# Mutating a minibinder against a XerD-like tyrosine recombinase

The target is the Tyr recombinase domain of the XerD-like tyrosine recombinase from Streptococcus mutans serotype c.

Target sequence: PLLTPAYQEVDLSVLYRKIGDSKGQLIALLIVELGLSPSEIIQLKWENIALEFQVLTIVNEKVMRILEIPQLLLPYLEGEHKAVYLFDNKGEAYSRQWLFQKLNYYLASVDLSQMTAQKLREQYIIKEKNKGTAILDLTRKLGLKSPVTLEKYFKN

Starting binder: MPKSKKEKVAEFLAFLIRQAELFFGEVAESRRAMFGGDDDDDDDDYTVQIDPEQLADILDRILSSD

The two are predicted to dock like this:
Amino acid sequence: PLLTPAYQEVDLSVLYRKIGDSKGQLIALLIVELGLSPSEIIQLKWENIALEFQVLTIVNEKVMRILEIPQLLLPYLEGEHKAVYLFDNKGEAYSRQWLFQKLNYYLASVDLSQMTAQKLREQYIIKEKNKGTAILDLTRKLGLKSPVTLEKYFKN
Amino acid sequence: MPKSKKEKVAEFLAFLIRQAELFFGEVAESRRAMFGGDDDDDDDDYTVQIDPEQLADILDRILSSD
Repeated sequence: PLLTPAYQEVDLSVLYRKIGDSKGQLIALLIVELGLSPSEIIQLKWENIALEFQVLTIVNEKVMRILEIPQLLLPYLEGEHKAVYLFDNKGEAYSRQWLFQKLNYYLASVDLSQMTAQKLREQYIIKEKNKGTAILDLTRKLGLKSPVTLEKYFKN
Repeated sequence: MPKSKKEKVAEFLAFLIRQAELFFGEVAESRRAMFGGDDDDDDDDYTVQIDPEQLADILDRILSSD
């Protein structure tokens, strides 16, 4: 055995129990499946999403990146969308506080009150590492300029 | 009427070009609003990160999904 404990995947199967459960569910899925930050989620627009190609684009500071939409997320994004934002507040983005309120309420409703946006993003990182994603590829997927903050997950 | 593979690729690339235009448009507008149109300080730190292997995988999926 190694000198440090491995980061562990948590059983998050409840997140997939009911398609379209709530806005908080979709927020949780965007974090755990795509590694999006709260700021990226509230700023995501329908114009940044091309469902026909199963891709979306994200801007984080000075970096634009493209992400493939996992098949399991497609049902949550299908349909006719007339709003500007994915989470649309009368044509404007919601606040980060609104996002945390929706996320935390949902997580409590499914007995995951110990989870946070940060812990869900860590689950994304752990899952990608366990699938064999190289640290530099994961750096790009997260829109980071350096792998430094990821190094702790790759030391086993 | 189903779209040809060539049309699908062209539409995907058009989507990417539009996303880049939106991204750089927002950067230019932000800099002008903040600094009054300072054009002599081009910032090469702004990037579009598309890994060639990622792009190839996406194109392969698009071309095989008819």

All structures and effects on binding described here are computed predictions, not measurements.

## 1. S4T+F15W+D45S+Q49D

In the starting binder, Ser4 has no lasting target contact, while Phe15 rests on the target's Asn48, Ile49, Ala50, Val55 and Thr57. Binder Asp45 forms a salt bridge with target Lys62 and a backbone hydrogen bond to Lys145, and binder Gln49 touches target Val63 and pairs with the Met64 backbone. What happens when all four change?

Predicted binding is improved, and this design becomes the current lead. Binder Trp15 trades target Asn48 for Leu56, Asp49 keeps the backbone pairing and adds a salt bridge to target Arg140, and Ser45 only grazes target Lys62. The broader ring and new charge pair may both help, but neither is tested alone.

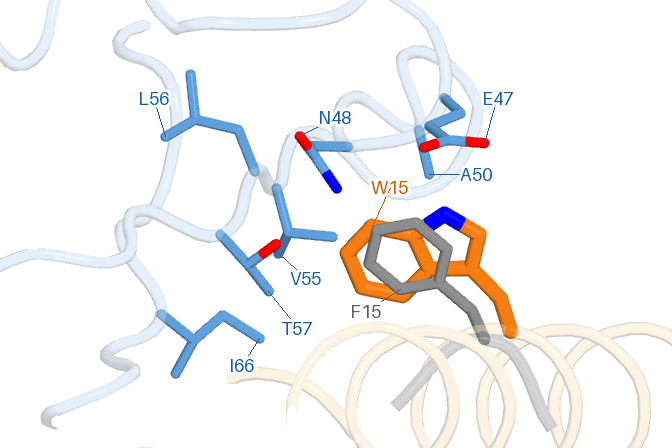
F15W, with the old side chain in gray, the new one in orange and target residues, including Ala50, Val55, Leu56 and Thr57, in blue. Throughout, dashed lines are the polar contacts of just the one model drawn; the description keeps to bonds found in a majority of the models.

## 2. K8E+L22V+I58V+I62L

Binder Lys8 brushes target Phe53, Leu22 leans on target Glu47, Ile58 covers target Val55, Ile66 and Glu68, and Ile62 meets target Phe53. How does a charge reversal with three aliphatic swaps fare?

It scores below the current lead. Binder Val22 loses its contact and Val58 no longer reaches target Ile66, although Leu62 stays on target Phe53. Thinner packing by the shorter side chains is one plausible cause.

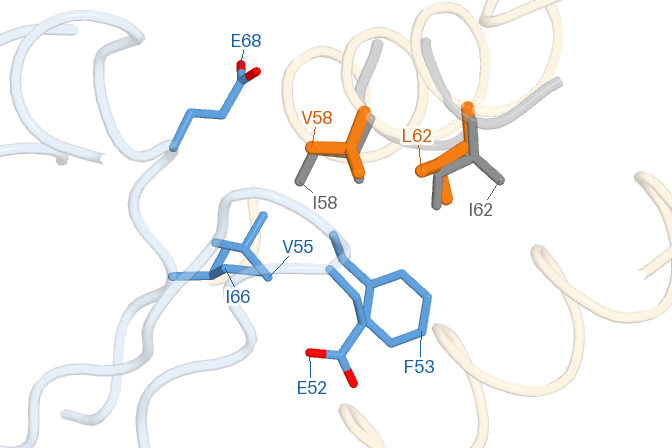
I58V+I62L near target Phe53, Val55, Ile66 and Glu68.

## 3. Q19H

Gln19, in the binder's first helix, hydrogen-bonds to the target's Asn48, Thr57 and Glu47 backbone, and lies against its Thr57 and Met64. Can histidine take its place?

The result is a large predicted loss. His19 holds only target Glu47, and nearby binder residues Trp15, Leu22 and Glu26 also give up contacts. The rigid ring probably cannot settle against target Thr57 as the amide does.

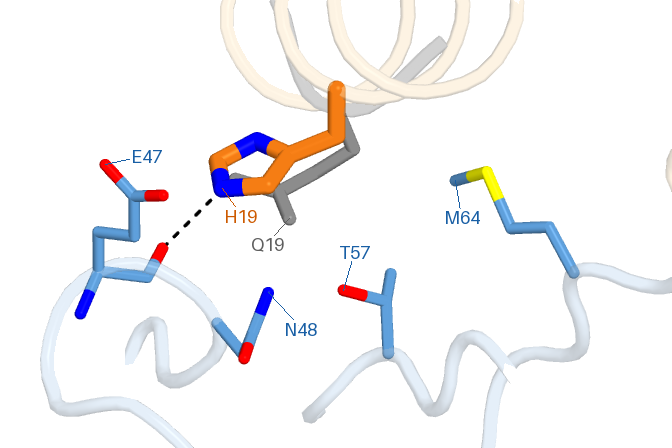
Q19H among target Glu47, Asn48, Thr57 and Met64.

## 4. W15L

One helical turn away, binder Trp15 spreads over target Ile49, Ala50, Val55, Leu56 and Thr57. What does a smaller hydrophobic residue do here?

Leucine is computed to be strongly unfavorable. It touches target Ala50 and Phe53 but leaves the strand from Val55 to Thr57. This patch seems to need the broad face of an aromatic ring, which hydrophobicity alone does not replace.

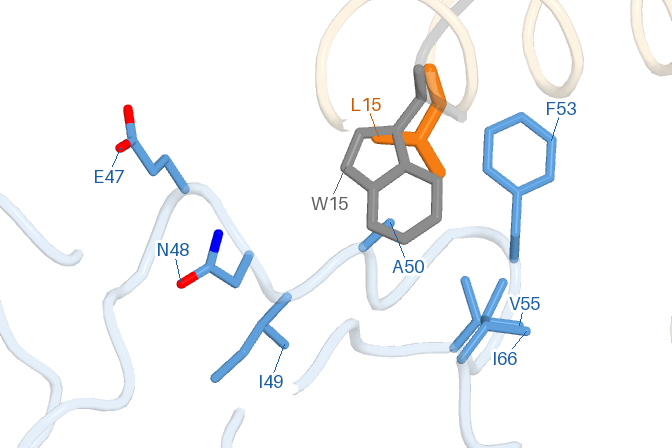
W15L beside target Ile49, Ala50, Phe53 and Val55.

## 5. E11D

Glu11, also in the binder's first helix, lies against target Phe53. Does shortening it by one carbon matter?

Predicted binding is essentially unchanged, and the current lead stays. Asp11 still touches target Phe53. It sits near the like charge of target Glu52, but binder Lys3 forms a salt bridge with that residue, so the two effects may cancel.

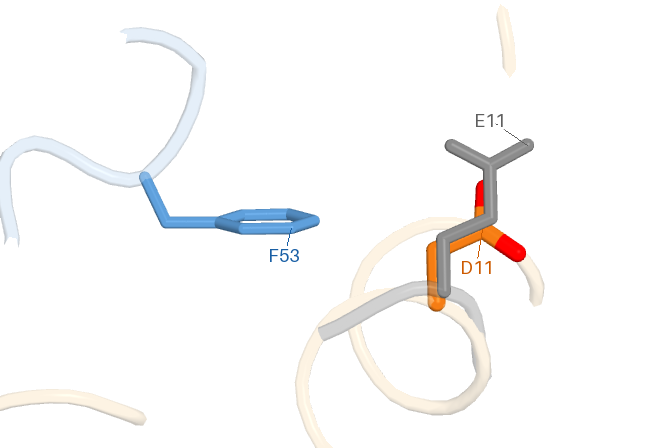
E11D next to target Phe53.

## 6. F12I

Binder Phe12 reaches from the first helix to both Phe53 and Ile66 of the target. How does isoleucine compare?

Predicted binding is reduced. Ile12 keeps target Phe53 but loses Ile66, which binder Trp15 now touches. The branched side chain is probably too short to span both hydrophobic residues.

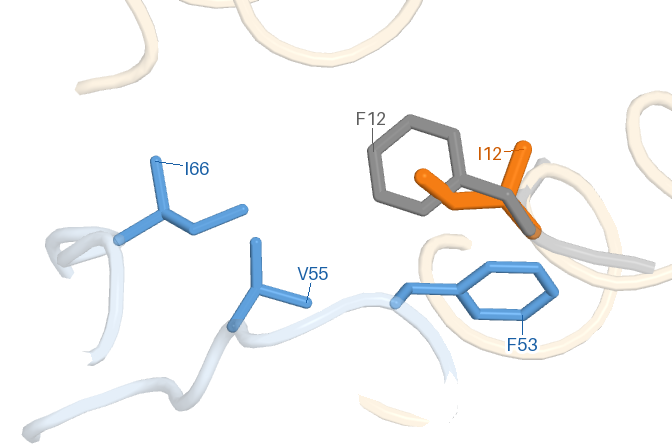
F12I with target Phe53, Val55 and Ile66.

## 7. I62R

Ile62, in the binder's second helix, sits on target Phe53. What follows from putting a long, positively charged side chain there?

A predicted loss follows. Arg62 keeps that contact, touches target Gln54 and forms a salt bridge with target Glu68, while binder Arg61 loses its hydrogen bond to the target's Phe53 backbone. The new charge pair may not repay the removal of a compact nonpolar partner for the ring.

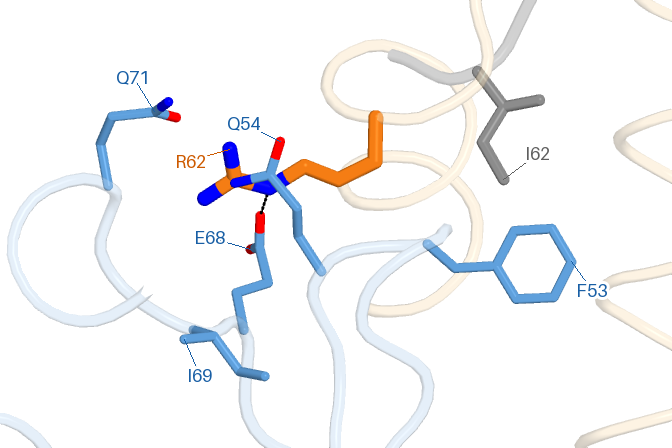
I62R near target Phe53, Gln54 and Glu68, with the old binder overlaid on the new pose.

## 8. I50R

In the binder's loop, Ile50 rests against target Ile66. How does arginine do at this position?

The mutation is computed to be unfavorable. Arg50 finds no stable partner, and binder Phe12 also comes away from target Ile66, although binder Leu16 gains a contact there. A charged group likely suits this hydrophobic cluster poorly, since burying it means stripping away water.

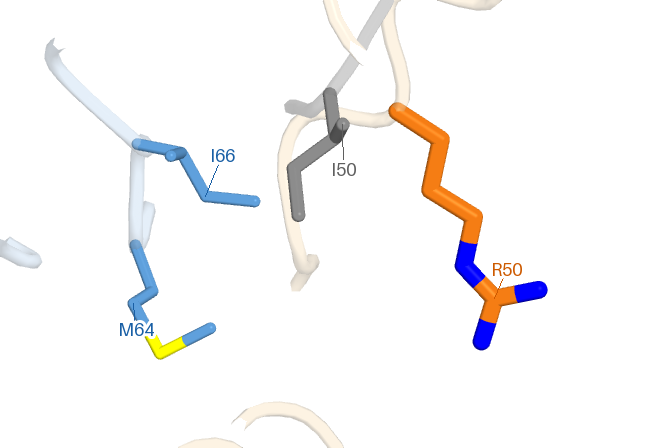
I50R beside target Met64 and Ile66.

## 9. Q19N+D49A+D51T+R61K

Binder Gln19 hydrogen-bonds to target Glu47, Asn48 and Thr57. Binder Asp49 and Asp51 both form salt bridges with target Arg140, the latter close to target Asp137, and binder Arg61 engages target Glu68 and the Phe53 backbone. What is the effect of replacing these four polar residues?

The design scores about level with the current lead and is not kept. Binder Asn19 preserves the hydrogen bonds, Ala49 and Thr51 touch target Arg140 without salt bridges, and Lys61 retains only target Glu68. The mutations could each be harmless, or gains could be hiding losses.

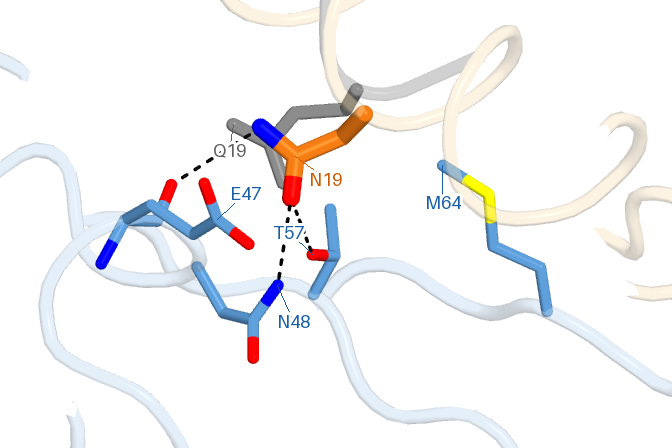
Q19N among target Glu47, Asn48, Thr57 and Met64.

## 10. F12A

What if binder Phe12, whose ring links target Phe53 and Ile66, is cut back to a methyl group?

This variant scores below the current lead. Like isoleucine, Ala12 touches target Phe53 and misses Ile66. The shared pattern supports the idea that reaching both residues is what makes phenylalanine useful.

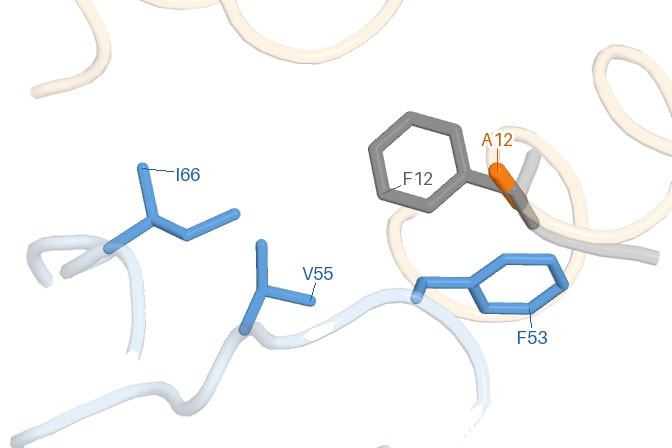
F12A with target Phe53, Val55 and Ile66.

## 11. F12W+T47F+I50Y+R61Q

Binder Phe12 and Ile50 share target Ile66, Thr47 pairs with the backbone of target Lys62 and Met64, and Arg61 holds target Glu68 and the Phe53 backbone. How does the interface respond to three larger aromatics and a glutamine?

Predicted binding is sharply reduced. The binder can no longer be placed reliably on the target, so there are no new contacts to interpret. Crowding around target Ile66 is conceivable, but no single mutation can be blamed.

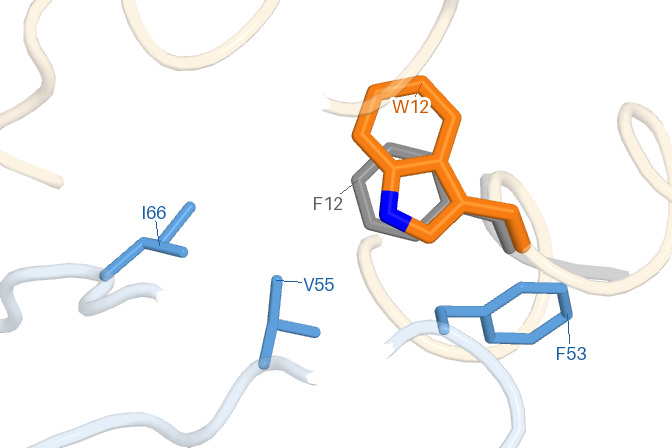
F12W with target Phe53, Val55 and Ile66.

## 12. D43N

Asp43, in the acidic stretch of the binder's loop, makes a backbone hydrogen bond to target Lys62. Does removing its charge make a difference?

There is no clear predicted gain or loss. Asn43 has no persistent target contact, and binder Asp51 loses its salt bridge to target Arg140. Neither interaction appears essential.

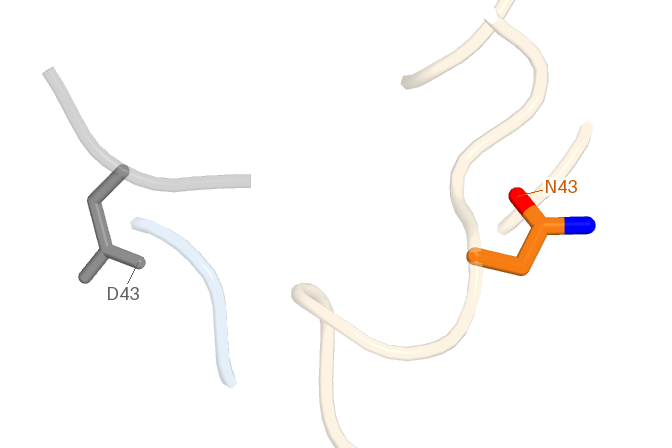
D43N, with the old binder overlaid on the new pose and no target residue near enough to draw.

## 13. R61K

From the second helix, binder Arg61 forms a salt bridge with target Glu68 and a hydrogen bond to the Phe53 backbone. How does lysine fare on its own?

It is computed to be about neutral, so arginine stays. Lys61 keeps the salt bridge and drops the hydrogen bond, which suggests that this bond contributes little.

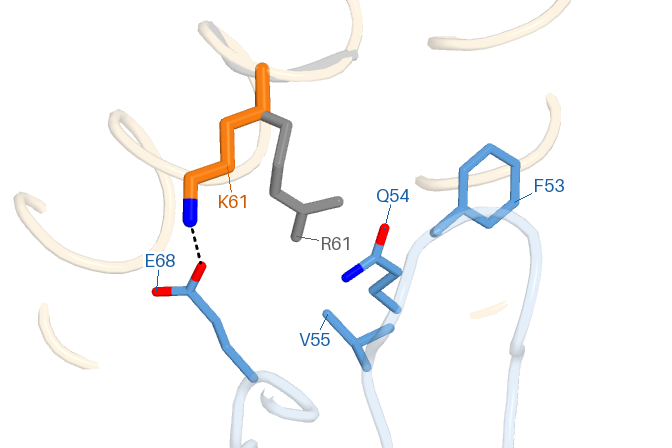
R61K near target Phe53, Gln54, Val55 and Glu68.

## 14. Q19R+A20M+T47V+V48I

These four binder residues surround target Met64: Gln19 and Val48 lie against it, Ala20 skims it, and Thr47 pairs with its backbone. Gln19 also bonds to target Glu47, Asn48 and Thr57. What comes of changing them together?

Predicted binding stays much the same, and none is carried forward. Arg19 loses the hydrogen bonds to target Asn48 and Thr57, but still lies against Thr57 and Met64 and adds a salt bridge to Glu47. Binder Met20 and Ile48 contact target Met64, and Val47 keeps the backbone pairing. Flexible arginine may fit where histidine does not, though its companions could be compensating.

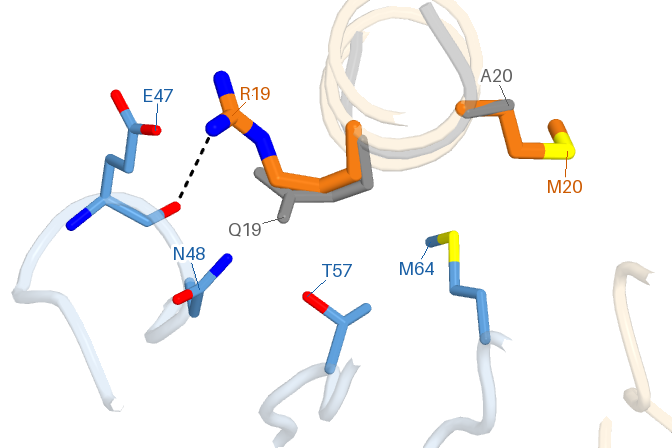
Q19R+A20M among target Glu47, Asn48, Thr57 and Met64.

## 15. E11A+L22A+F23Y+R61Q

Binder Glu11 touches target Phe53, Leu22 touches target Glu47, and Arg61 pairs with target Glu68. Binder Phe23 nestles among target Val59, Lys62, Val63 and Met64. What happens when the first three shrink and the ring gains a hydroxyl?

The combination gives a predicted loss. Tyr23 adds hydrogen bonds to the backbone of target Lys62 and Val63, but binder Ala11 hardly reaches the target, and Ala22 and Gln61 disengage. The lost packing and salt bridge may together outweigh the new bonds.

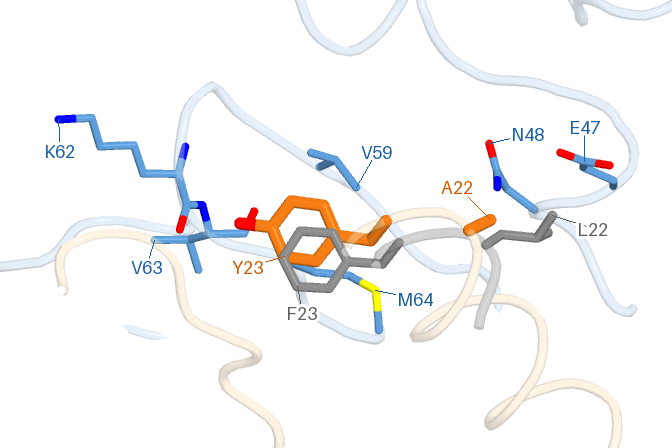
F23Y+L22A near target Glu47, Val59, Lys62, Val63 and Met64.

## 16. S45T

Ser45, in the binder's loop, makes only glancing contact with target Lys62. What does an added methyl group do?

Predicted binding barely moves. Thr45 is just as peripheral, and target Lys62 exchanges its bond to binder Asp43 for a salt bridge to binder Asp44. This stretch of loop seems to offer interchangeable partners.

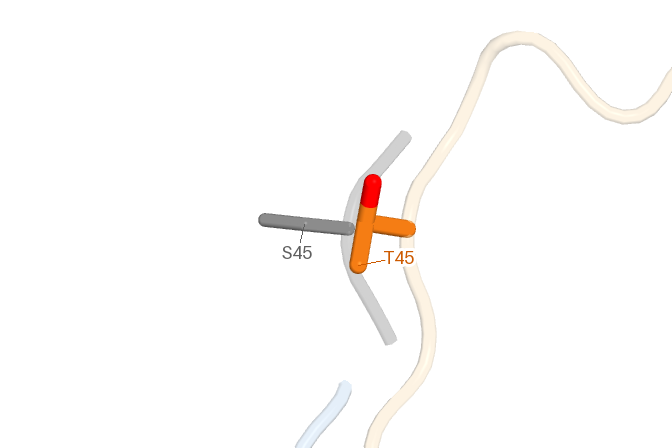
S45T, with no target residue close enough to show.

## 17. L22Y

Binder Leu22 leans from the first helix onto target Glu47. Does a large aromatic side chain change anything?

The variant scores on a par with the current lead, which is retained. Tyr22 touches the same glutamate and nothing more, so its extra surface probably goes unused.

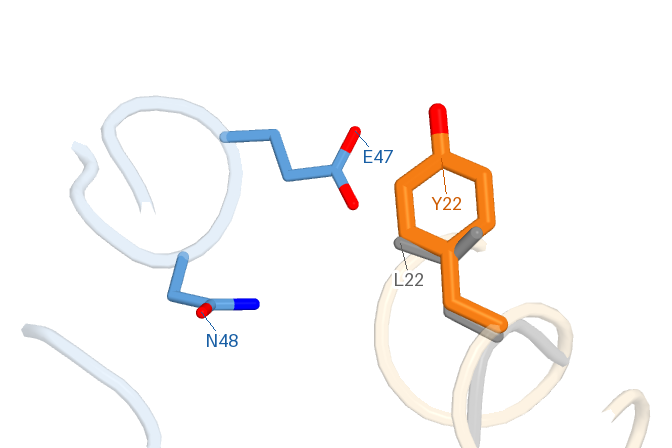
L22Y beside target Glu47 and Asn48.

## 18. T47E

Binder Thr47 makes backbone-to-backbone hydrogen bonds with target Lys62 and Met64. What is the effect of a negative charge so near that lysine?

The computed effect is negligible. Binder Glu47 keeps the backbone bonds and forms no salt bridge. As with valine earlier, the main chain appears to do the work.

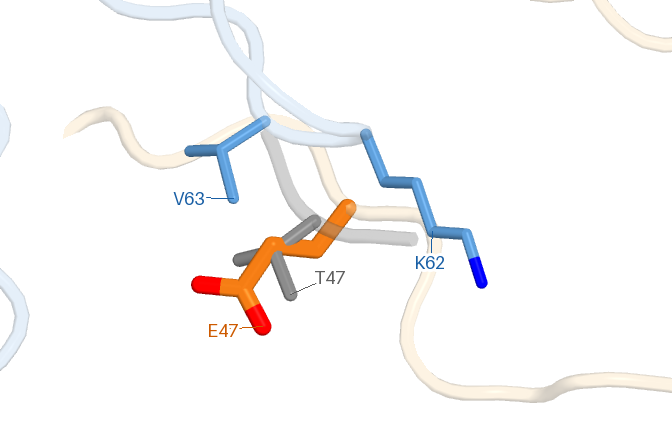
T47E next to target Lys62 and Val63.

## 19. D51T

Asp51, in the binder's loop, lies against target Arg140 and forms a salt bridge with it, while sitting close to target Asp137. How does uncharged threonine fare by itself?

It brings a predicted gain and becomes the current lead. Thr51 still rests on target Arg140, and binder Arg61 adds a hydrogen bond to the target's Gln54 backbone. Relief of repulsion from target Asp137 probably outweighs the lost salt bridge. In trial 9, the accompanying mutations may have masked this benefit.

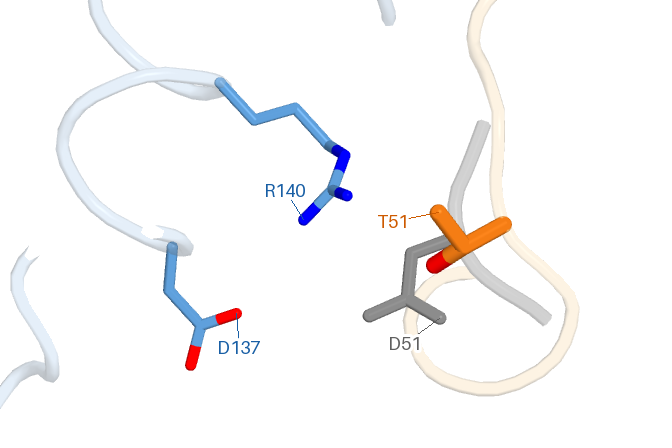
D51T with target Asp137 and Arg140.

## The resulting design

The best design overall carries S4T+F15W+D45S+Q49D from trial 1 and D51T from trial 19. It scores above the starting binder, and its interface is predicted with confidence.

Final binder: MPKTKKEKVAEFLAWLIRQAELFFGEVAESRRAMFGGDDDDDDDSYTVDITPEQLADILDRILSSD

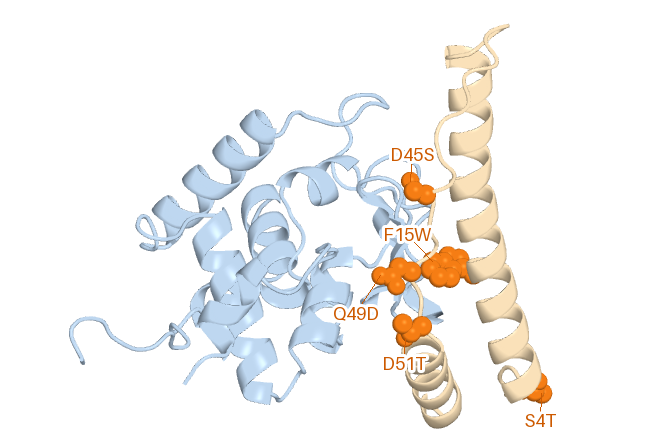
The whole final complex, with the target in pale blue, the binder in pale orange and side chains that differ from the start as orange spheres.

## What this target wants from a binder

The predictions favor hydrophobic cover over the target's Phe53, Val55 and Ile66 and the adjoining strand surface. On the binder, that means a broad aromatic at position 15, phenylalanine's reach at 12, and nonpolar side chains at 50, 62 and probably 58. Binder position 19 does well with glutamine fitted against target Thr57; asparagine and arginine are tolerated in combinations but untested alone.

In the binder's loop, the favored designs pair the backbone of positions 47 and 49 with target Lys62 and Met64, with binder Phe23 lying alongside. Uncharged threonine is preferred at 51, near target Asp137. Either arginine or lysine at binder position 61 can meet target Glu68, and positions 11, 22, 43, 45 and 47 accept the single mutations tried.

The predictions argue against shrinking binder Phe12 or Trp15, placing histidine at 19, or putting arginine at 50 or 62. Adding several bulky rings at once also looks risky, and a new salt bridge does not by itself ensure a predicted gain.